The starting design is a 78-residue minibinder whose three helices and long loop sit against a YcfA-like protein from Sulfobacillus.

Target: MTAREVLRKLKKLGFVIDHVSGSHYILIGPQHQRTVVPFHGSRDLRQGTLLAIIKQAQVSEEVFRQL

Starting design: PPPSPEEAEDDEELKMLAEIARRSRNGAEAYITWARNEGLEPPRDLSPEEAERLFRSLVEALREHNEERRRRRRAAQQ

Structure prediction before any mutation:
């Protein structure tokens, strides 16, 4: 799953981009949850990175993957 | 039983994260090292505490995922 796909899914969950710093997007969710998405274009995120983003977003992996 | 291909890949990622942690003075340095190994520019405005939280989140999320996968396998073998 690419960072672009992850950002699209976070937008569907109501996250907005707070700012960008280095190669990282900083997002804030509607319940004030904060998640950080590293971005190098079209490369797939590592599993650990993806799972950390999902955990920070406070959603189940199953739900997130189906968005 | 031998690990699935997905479990083996996850175990290798955890070993990589553990090595970075072992070589680093703290979690903030570990995150910076990890980001640079990935070809990422580290966030410039991240506090040391936030960088440590990001690194710990990588490790914890992957560990929890592996534990849940193994728990499901045991339940399916009853």
């Amino acid at each position: 799953m690419t960072a672009r796909e992850v950002l699209r899914k976070l937008k569907k969950l109501g996250f907005v981009i707070d700012h960008v710093s280095g190669s990282h997007y900083i997002l804030i969710g509607p319940q004030h949850q904060r998640t950080v998405v590293p971005f190098h274009g079209s490369r797939d995120l590592r599993q650990g990175t993806l799972l950390a983003i999902i955990k920070q977003a406070q959603v189940s992996e199953e739900v997130f993957r189906q968005l | 039983p031998p690990p699935s291909p997905e479990e083996a890949e996850d175990d290798e990622e955890l070993k990589m994260l553990a090595e970075i942690a072992r070589r680093s003075r703290n979690g903030a340095e570990a995150y910076i090292t990890w980001a640079r190994n990935e070809g990422l520019e580290p966030p410039r405005d991240l506090s040391p505490e936030e960088a440590e939280r990001l690194f710990r989140s990588l490790v914890e999320a992957l560990r929890e995922h592996n534990e849940e996968r193994r728990r499901r396998r045991r339940a399916a073998q009853q």

The loop runs along the target's His19 to His24 stretch. Helices 1 and 2 meet the target's Arg46, while helix 3 lies on the target helix beginning at Gln47. Every structure and outcome here comes from computation, not from an assay. Each step mutates the running best, and only improvements carry forward.

## Step 1: Four interface positions

Glu38 goes to Tyr, Asp45 to Thr, Glu60 to Val and Ala61 to Met. The glutamates form salt bridges with target Arg46 and Lys55 respectively, Asp45 hydrogen-bonds to target His19 and Ser21, and Ala61 rests on target Leu51 and Ala52.

The predicted verdict is a large setback. The variant cannot be placed reliably on the target, and no single mutation can be blamed.

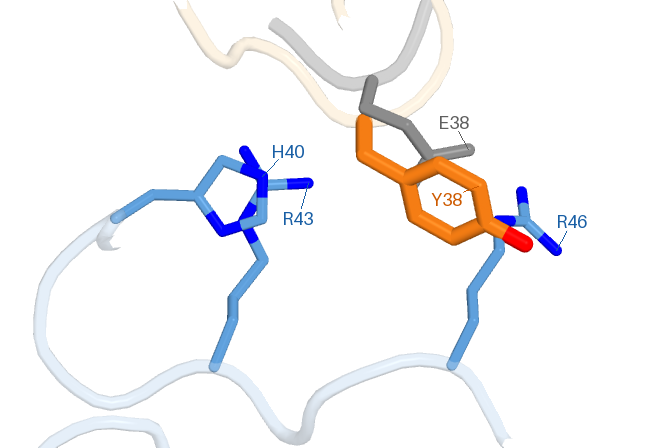
Glu38 to Tyr, overlaid on the earlier pose near target His40, Arg43 and Arg46, with the old side chain gray, the new one orange and target residues blue. Each close-up shows one of several predicted models, with close polar atoms joined by dashes; the description keeps to bonds found in a majority of the models.

## Step 2: Trp34 to Tyr, Gly39 to Ala

Trp34 leans on target Thr49, and Gly39 grazes target His40. In this variant, predicted recognition of the target is intact but no better, so neither mutation stays.

Tyr34 hydrogen-bonds to target Thr49 and meets target Arg46, perhaps an even trade. Ala39 only brushes the surface.

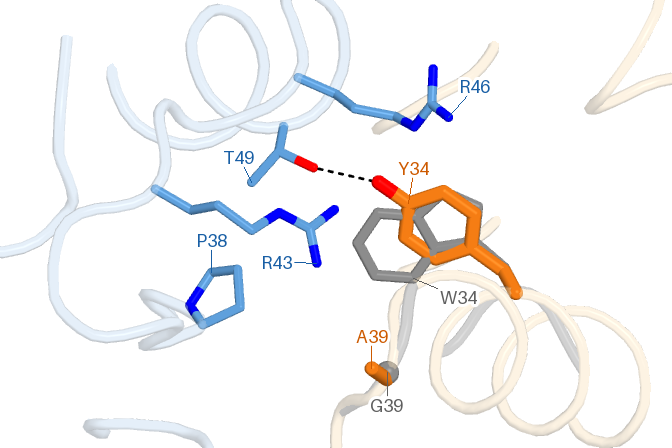
Trp34 to Tyr and Gly39 to Ala, with target Pro38, Arg43, Arg46 and Thr49.

## Step 3: Leu46 to Phe

In the loop, Leu46 just reaches target Arg34. The Phe variant outperforms the running best in predicted binding and replaces it.

The larger ring settles on target Ile26 and Val36. Covering these hydrophobic strand residues probably outweighs two lost contacts: Trp34 with target Thr49, and Glu60 with target Lys55.

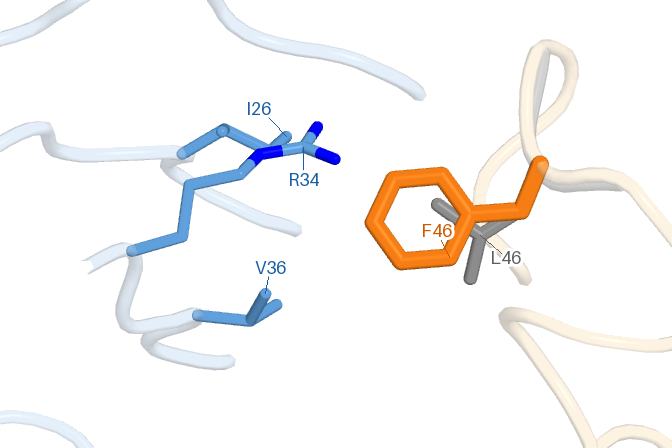
Leu46 to Phe, with target Ile26, Arg34 and Val36.

## Step 4: Ala8 to Arg, Glu41 to Pro

Ala8 has no lasting target contact. Glu41 lies against target Gly22 and makes backbone hydrogen bonds with target Ser23 and His24. Predicted affinity falls for this pair.

Arg8 stays clear of the target, and Pro41 merely rests on target Ser23. Proline lacks a backbone NH, so broken backbone pairing is a plausible cause, though the step does not separate the mutations.

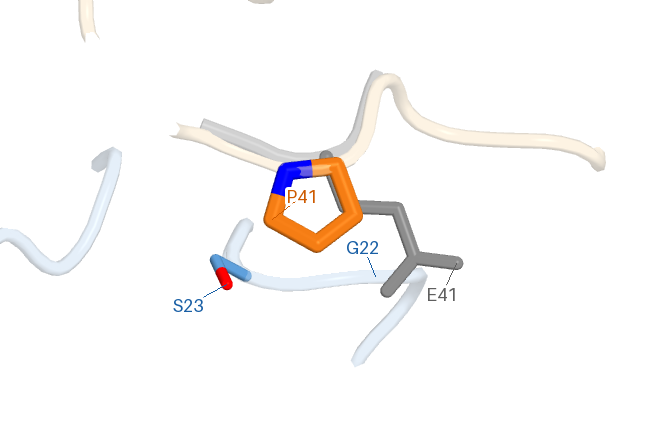
Glu41 to Pro, with target Gly22 and Ser23.

## Step 5: Asp45 to Ala

The Asp45 side chain hydrogen-bonds to target His19 and Ser21. Relative to the running best, Ala makes the modelled interaction weaker.

Only a backbone bond to target Ser21 survives at this position, suggesting that the carboxylate helps anchor the loop.

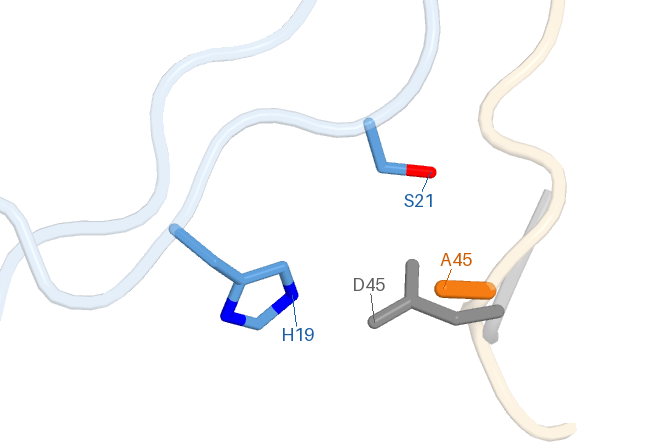
Asp45 to Ala, with target His19 and Ser21.

## Step 6: Ser57 to Thr

On helix 3, Ser57 skims target Ala52 and Gln56. The prediction is an improvement, and Thr57 stays.

Threonine sits firmly against both, although Ala61 loses touch with target Ala52. The added methyl group likely fills a small gap between the helices.

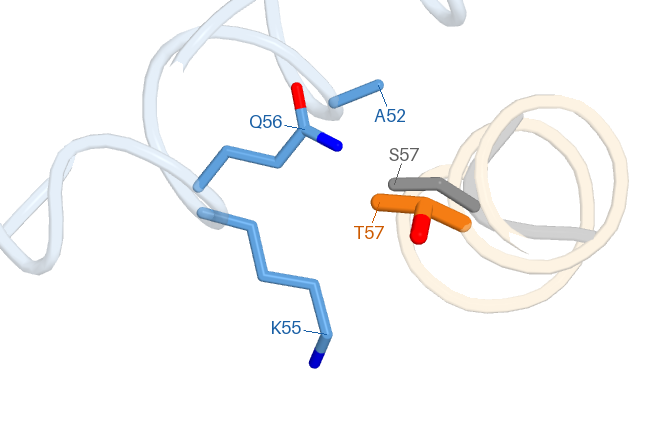
Ser57 to Thr, with target Ala52, Lys55 and Gln56.

## Step 7: Leu40 to Val, Glu41 to Val

Leu40 nestles among target Ser23, Pro38 and His40, while Glu41 pairs with the target's backbone. Computed recognition is about the same, and the running best stands.

Val40 no longer reaches target Pro38. Val41 keeps the hydrogen bonds to target Ser23 and His24, suggesting that this position works mainly through its backbone.

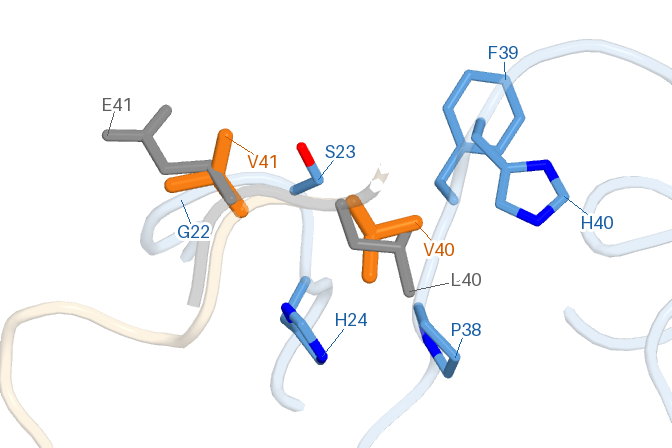
Leu40 to Val and Glu41 to Val, with target Gly22 to His24 and Pro38 to His40.

## Step 8: Leu40 to Ile

Leu40, still against target Ser23, Pro38 and His40, now changes alone. The variant's predicted binding parallels the running best, so it is set aside.

Like valine, isoleucine keeps target Ser23 and His40 but misses Pro38. The site seems to tolerate several aliphatic shapes.

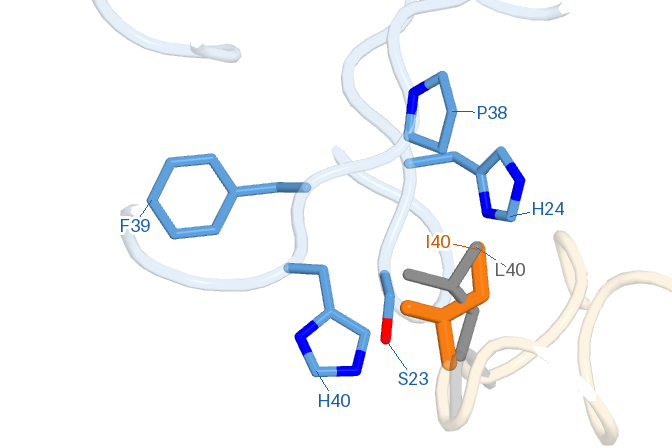
Leu40 to Ile, with target Ser23, Pro38 and His40.

## Step 9: Arg44 to Pro, Leu58 to Met

Arg44 makes a backbone hydrogen bond to target Ser21, and Leu58 touches target Thr49. Predicted affinity rises, and both mutations carry forward.

Pro44 and its neighbor Pro43 now press on target Ser21, though Asp45 loses its backbone bond there. Met58 spans target Gly48 and Thr49. A stiffer loop, a snugger helix contact or both could be responsible.

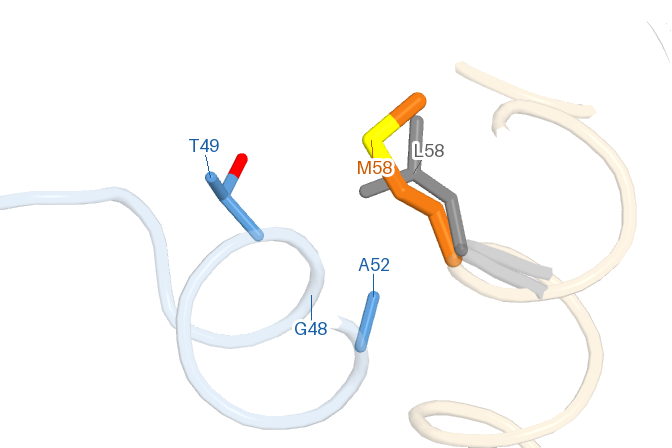
Leu58 to Met, with target Gly48, Thr49 and Ala52.

## Step 10: Pro43 to Phe

Pro43 fits against target Ser21 and His24. Phe makes the predicted interaction weaker than the running best's.

The new residue leaves target His24 and hardly reaches Ser21. Proline's compact ring probably suits both the space and the loop's shape.

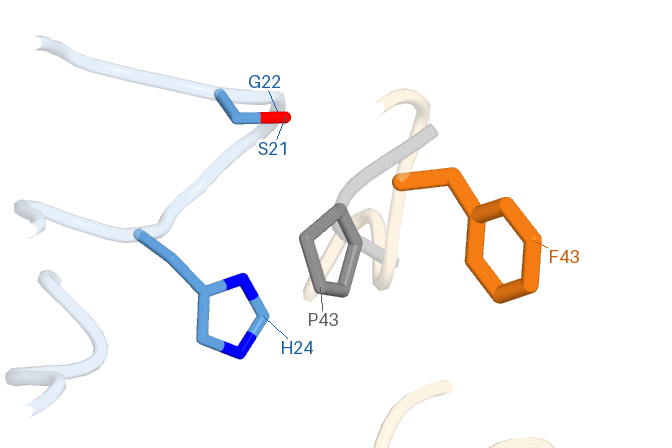
Pro43 to Phe, with target Ser21, Gly22 and His24.

## Step 11: Asp45 to Asn, Leu62 to Thr

Asp45 bonds to target His19 and Ser21, while Leu62 covers target Gln47 and Gly48. The computed result is a large setback.

Asn45 only grazes target Ser21, and Thr62 does the same at target Gly48. Two anchors appear to loosen at once, and their shares of the loss are unknown.

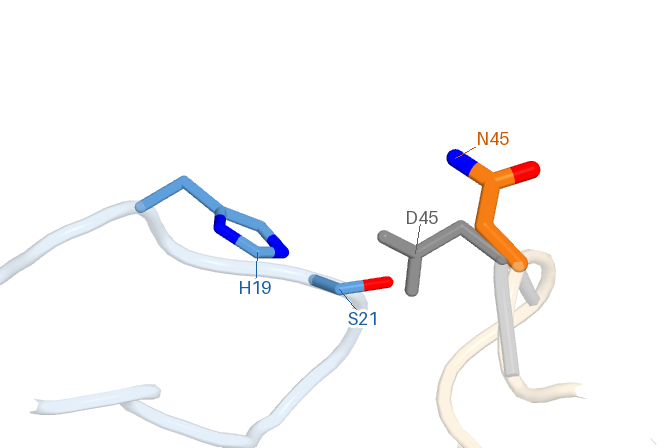
Asp45 to Asn, with target His19 and Ser21.

## Step 12: Glu50 to Asp

Glu50 forms a salt bridge with target Arg34. Predicted recognition holds steady in the Asp variant, so Glu50 remains.

The shorter acid makes the same bridge, probably because arginine is flexible enough to adjust.

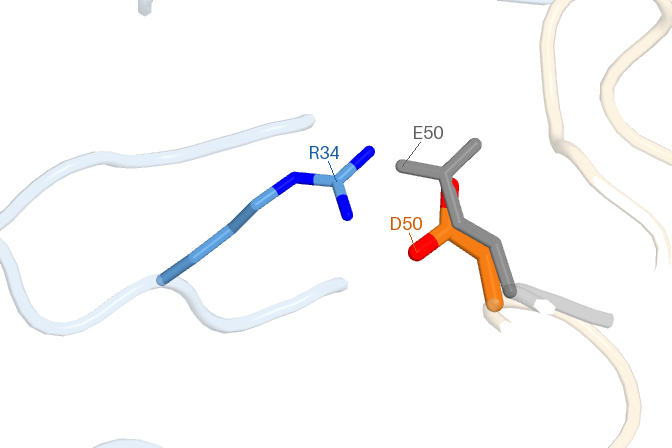
Glu50 to Asp, with target Arg34.

## Step 13: Leu62 to Val

Leu62 lies across target Gln47 and Gly48. The Val variant underperforms the running best in modelled binding.

Valine retains only target Gly48. Like threonine, it is short and branches near the backbone, so leucine's reach seems to matter.

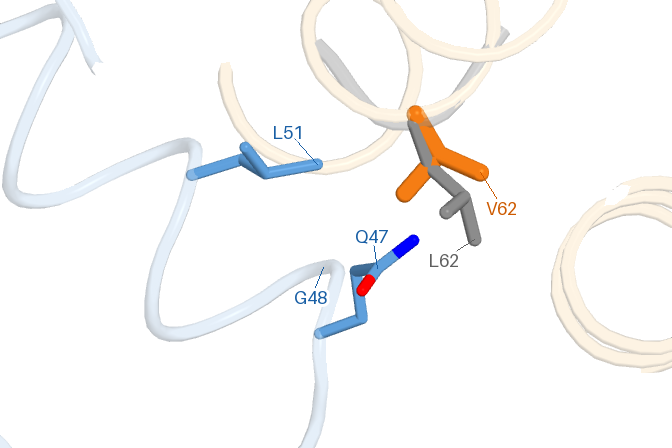
Leu62 to Val, with target Gln47, Gly48 and Leu51.

## Step 14: Glu13 to Asp

From helix 1, Glu13 runs along target Arg46 and hydrogen-bonds to the backbone of target Gln47 and Gly48. With Asp, expected affinity falls.

Asp13 gains a salt bridge to target Arg46 but loses the backbone bonds. Glutamate's length likely lets it cap the exposed NH groups at the start of the target helix.

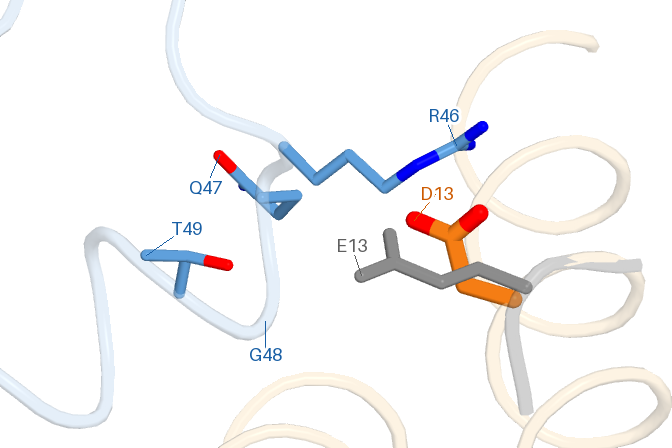
Glu13 to Asp, with target Arg46, Gln47, Gly48 and Thr49.

## Step 15: Asp10 to Asn

Asp10 has only a glancing contact with target Gln47. Asn makes the predicted interaction stronger and joins the running best.

Its own contact remains faint. Elsewhere, Glu6 replaces His65 as a hydrogen-bond partner for target Gln47, and Arg72 gains a salt bridge with target Glu62. Removing a charge may permit this rearrangement, but the link is uncertain.

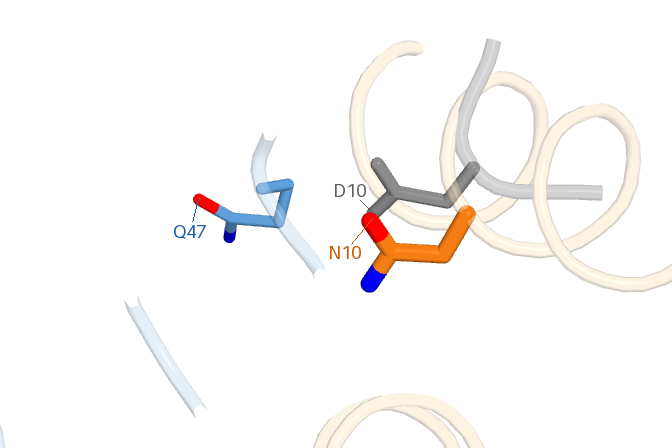
Asp10 to Asn, with target Gln47.

## Step 16: Four scattered positions

Ala8 goes to Arg, Leu40 to Ile, Glu50 to Gln and Arg74 to Glu. Leu40 touches target Ser23, Pro38 and His40, Glu50 pairs with target Arg34, and the other two have no stable target contact.

The predicted verdict is an improvement, and all four stay. Ile40 keeps leucine's partners, Gly39 gains a backbone hydrogen bond to target His40, and Gln50 gives up the salt bridge. Arg8 and Glu74 remain off the interface. These contacts do not clearly explain the gain, and no one mutation can take the credit.

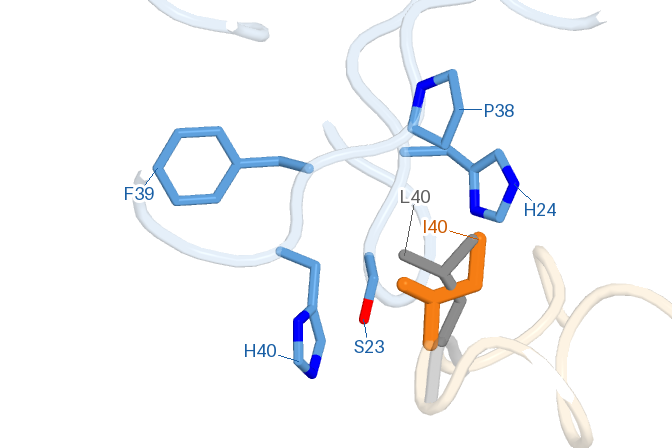
Leu40 to Ile, with target Ser23, His24, Pro38, Phe39 and His40.

## What this target wants

The step 16 design is the overall best, predicted to bind far better than the start. It carries Arg8, Asn10, Ile40, Pro44, Phe46, Gln50, Thr57, Met58 and Glu74.

Final design: PPPSPEERENDEELKMLAEIARRSRNGAEAYITWARNEGIEPPPDFSPEQAERLFRTMVEALREHNEERRRRREAAQQ

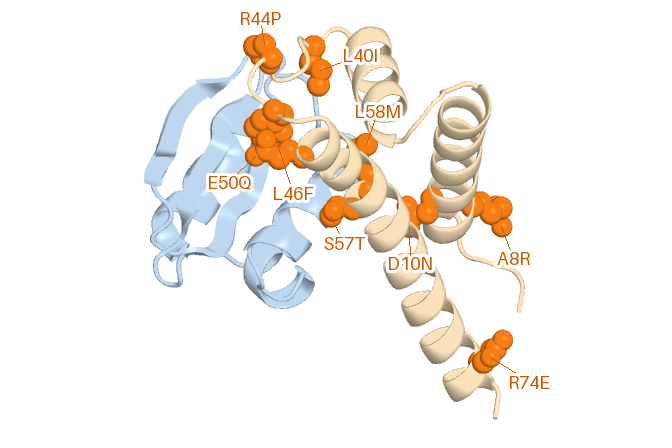
The final complex, with the target pale blue, the binder pale orange and side chains that differ from the start as orange spheres.

In the binder's loop, the predictions favor an aliphatic residue at 40, a backbone at 41 that can pair with target Ser23, and a compact proline at 43. They also favor Asp45 facing target His19 and Ser21, and an aromatic ring at 46 over target Ile26 and Val36.

On the binder's helices, they favor a long acid at 13 to reach the backbone of target Gly48, neutral Asn at 10, Thr57 against target Ala52 and Gln56, and full-length Leu62 over target Gln47 and Gly48. Pro44 and Met58 are supported only as a pair, and the salt bridge to target Arg34 looks dispensable.

The changes to avoid, by these predictions, are shorter side chains at 13 and 62, loss of the carboxylate at 45, a bulky ring at 43 and probably proline at 41.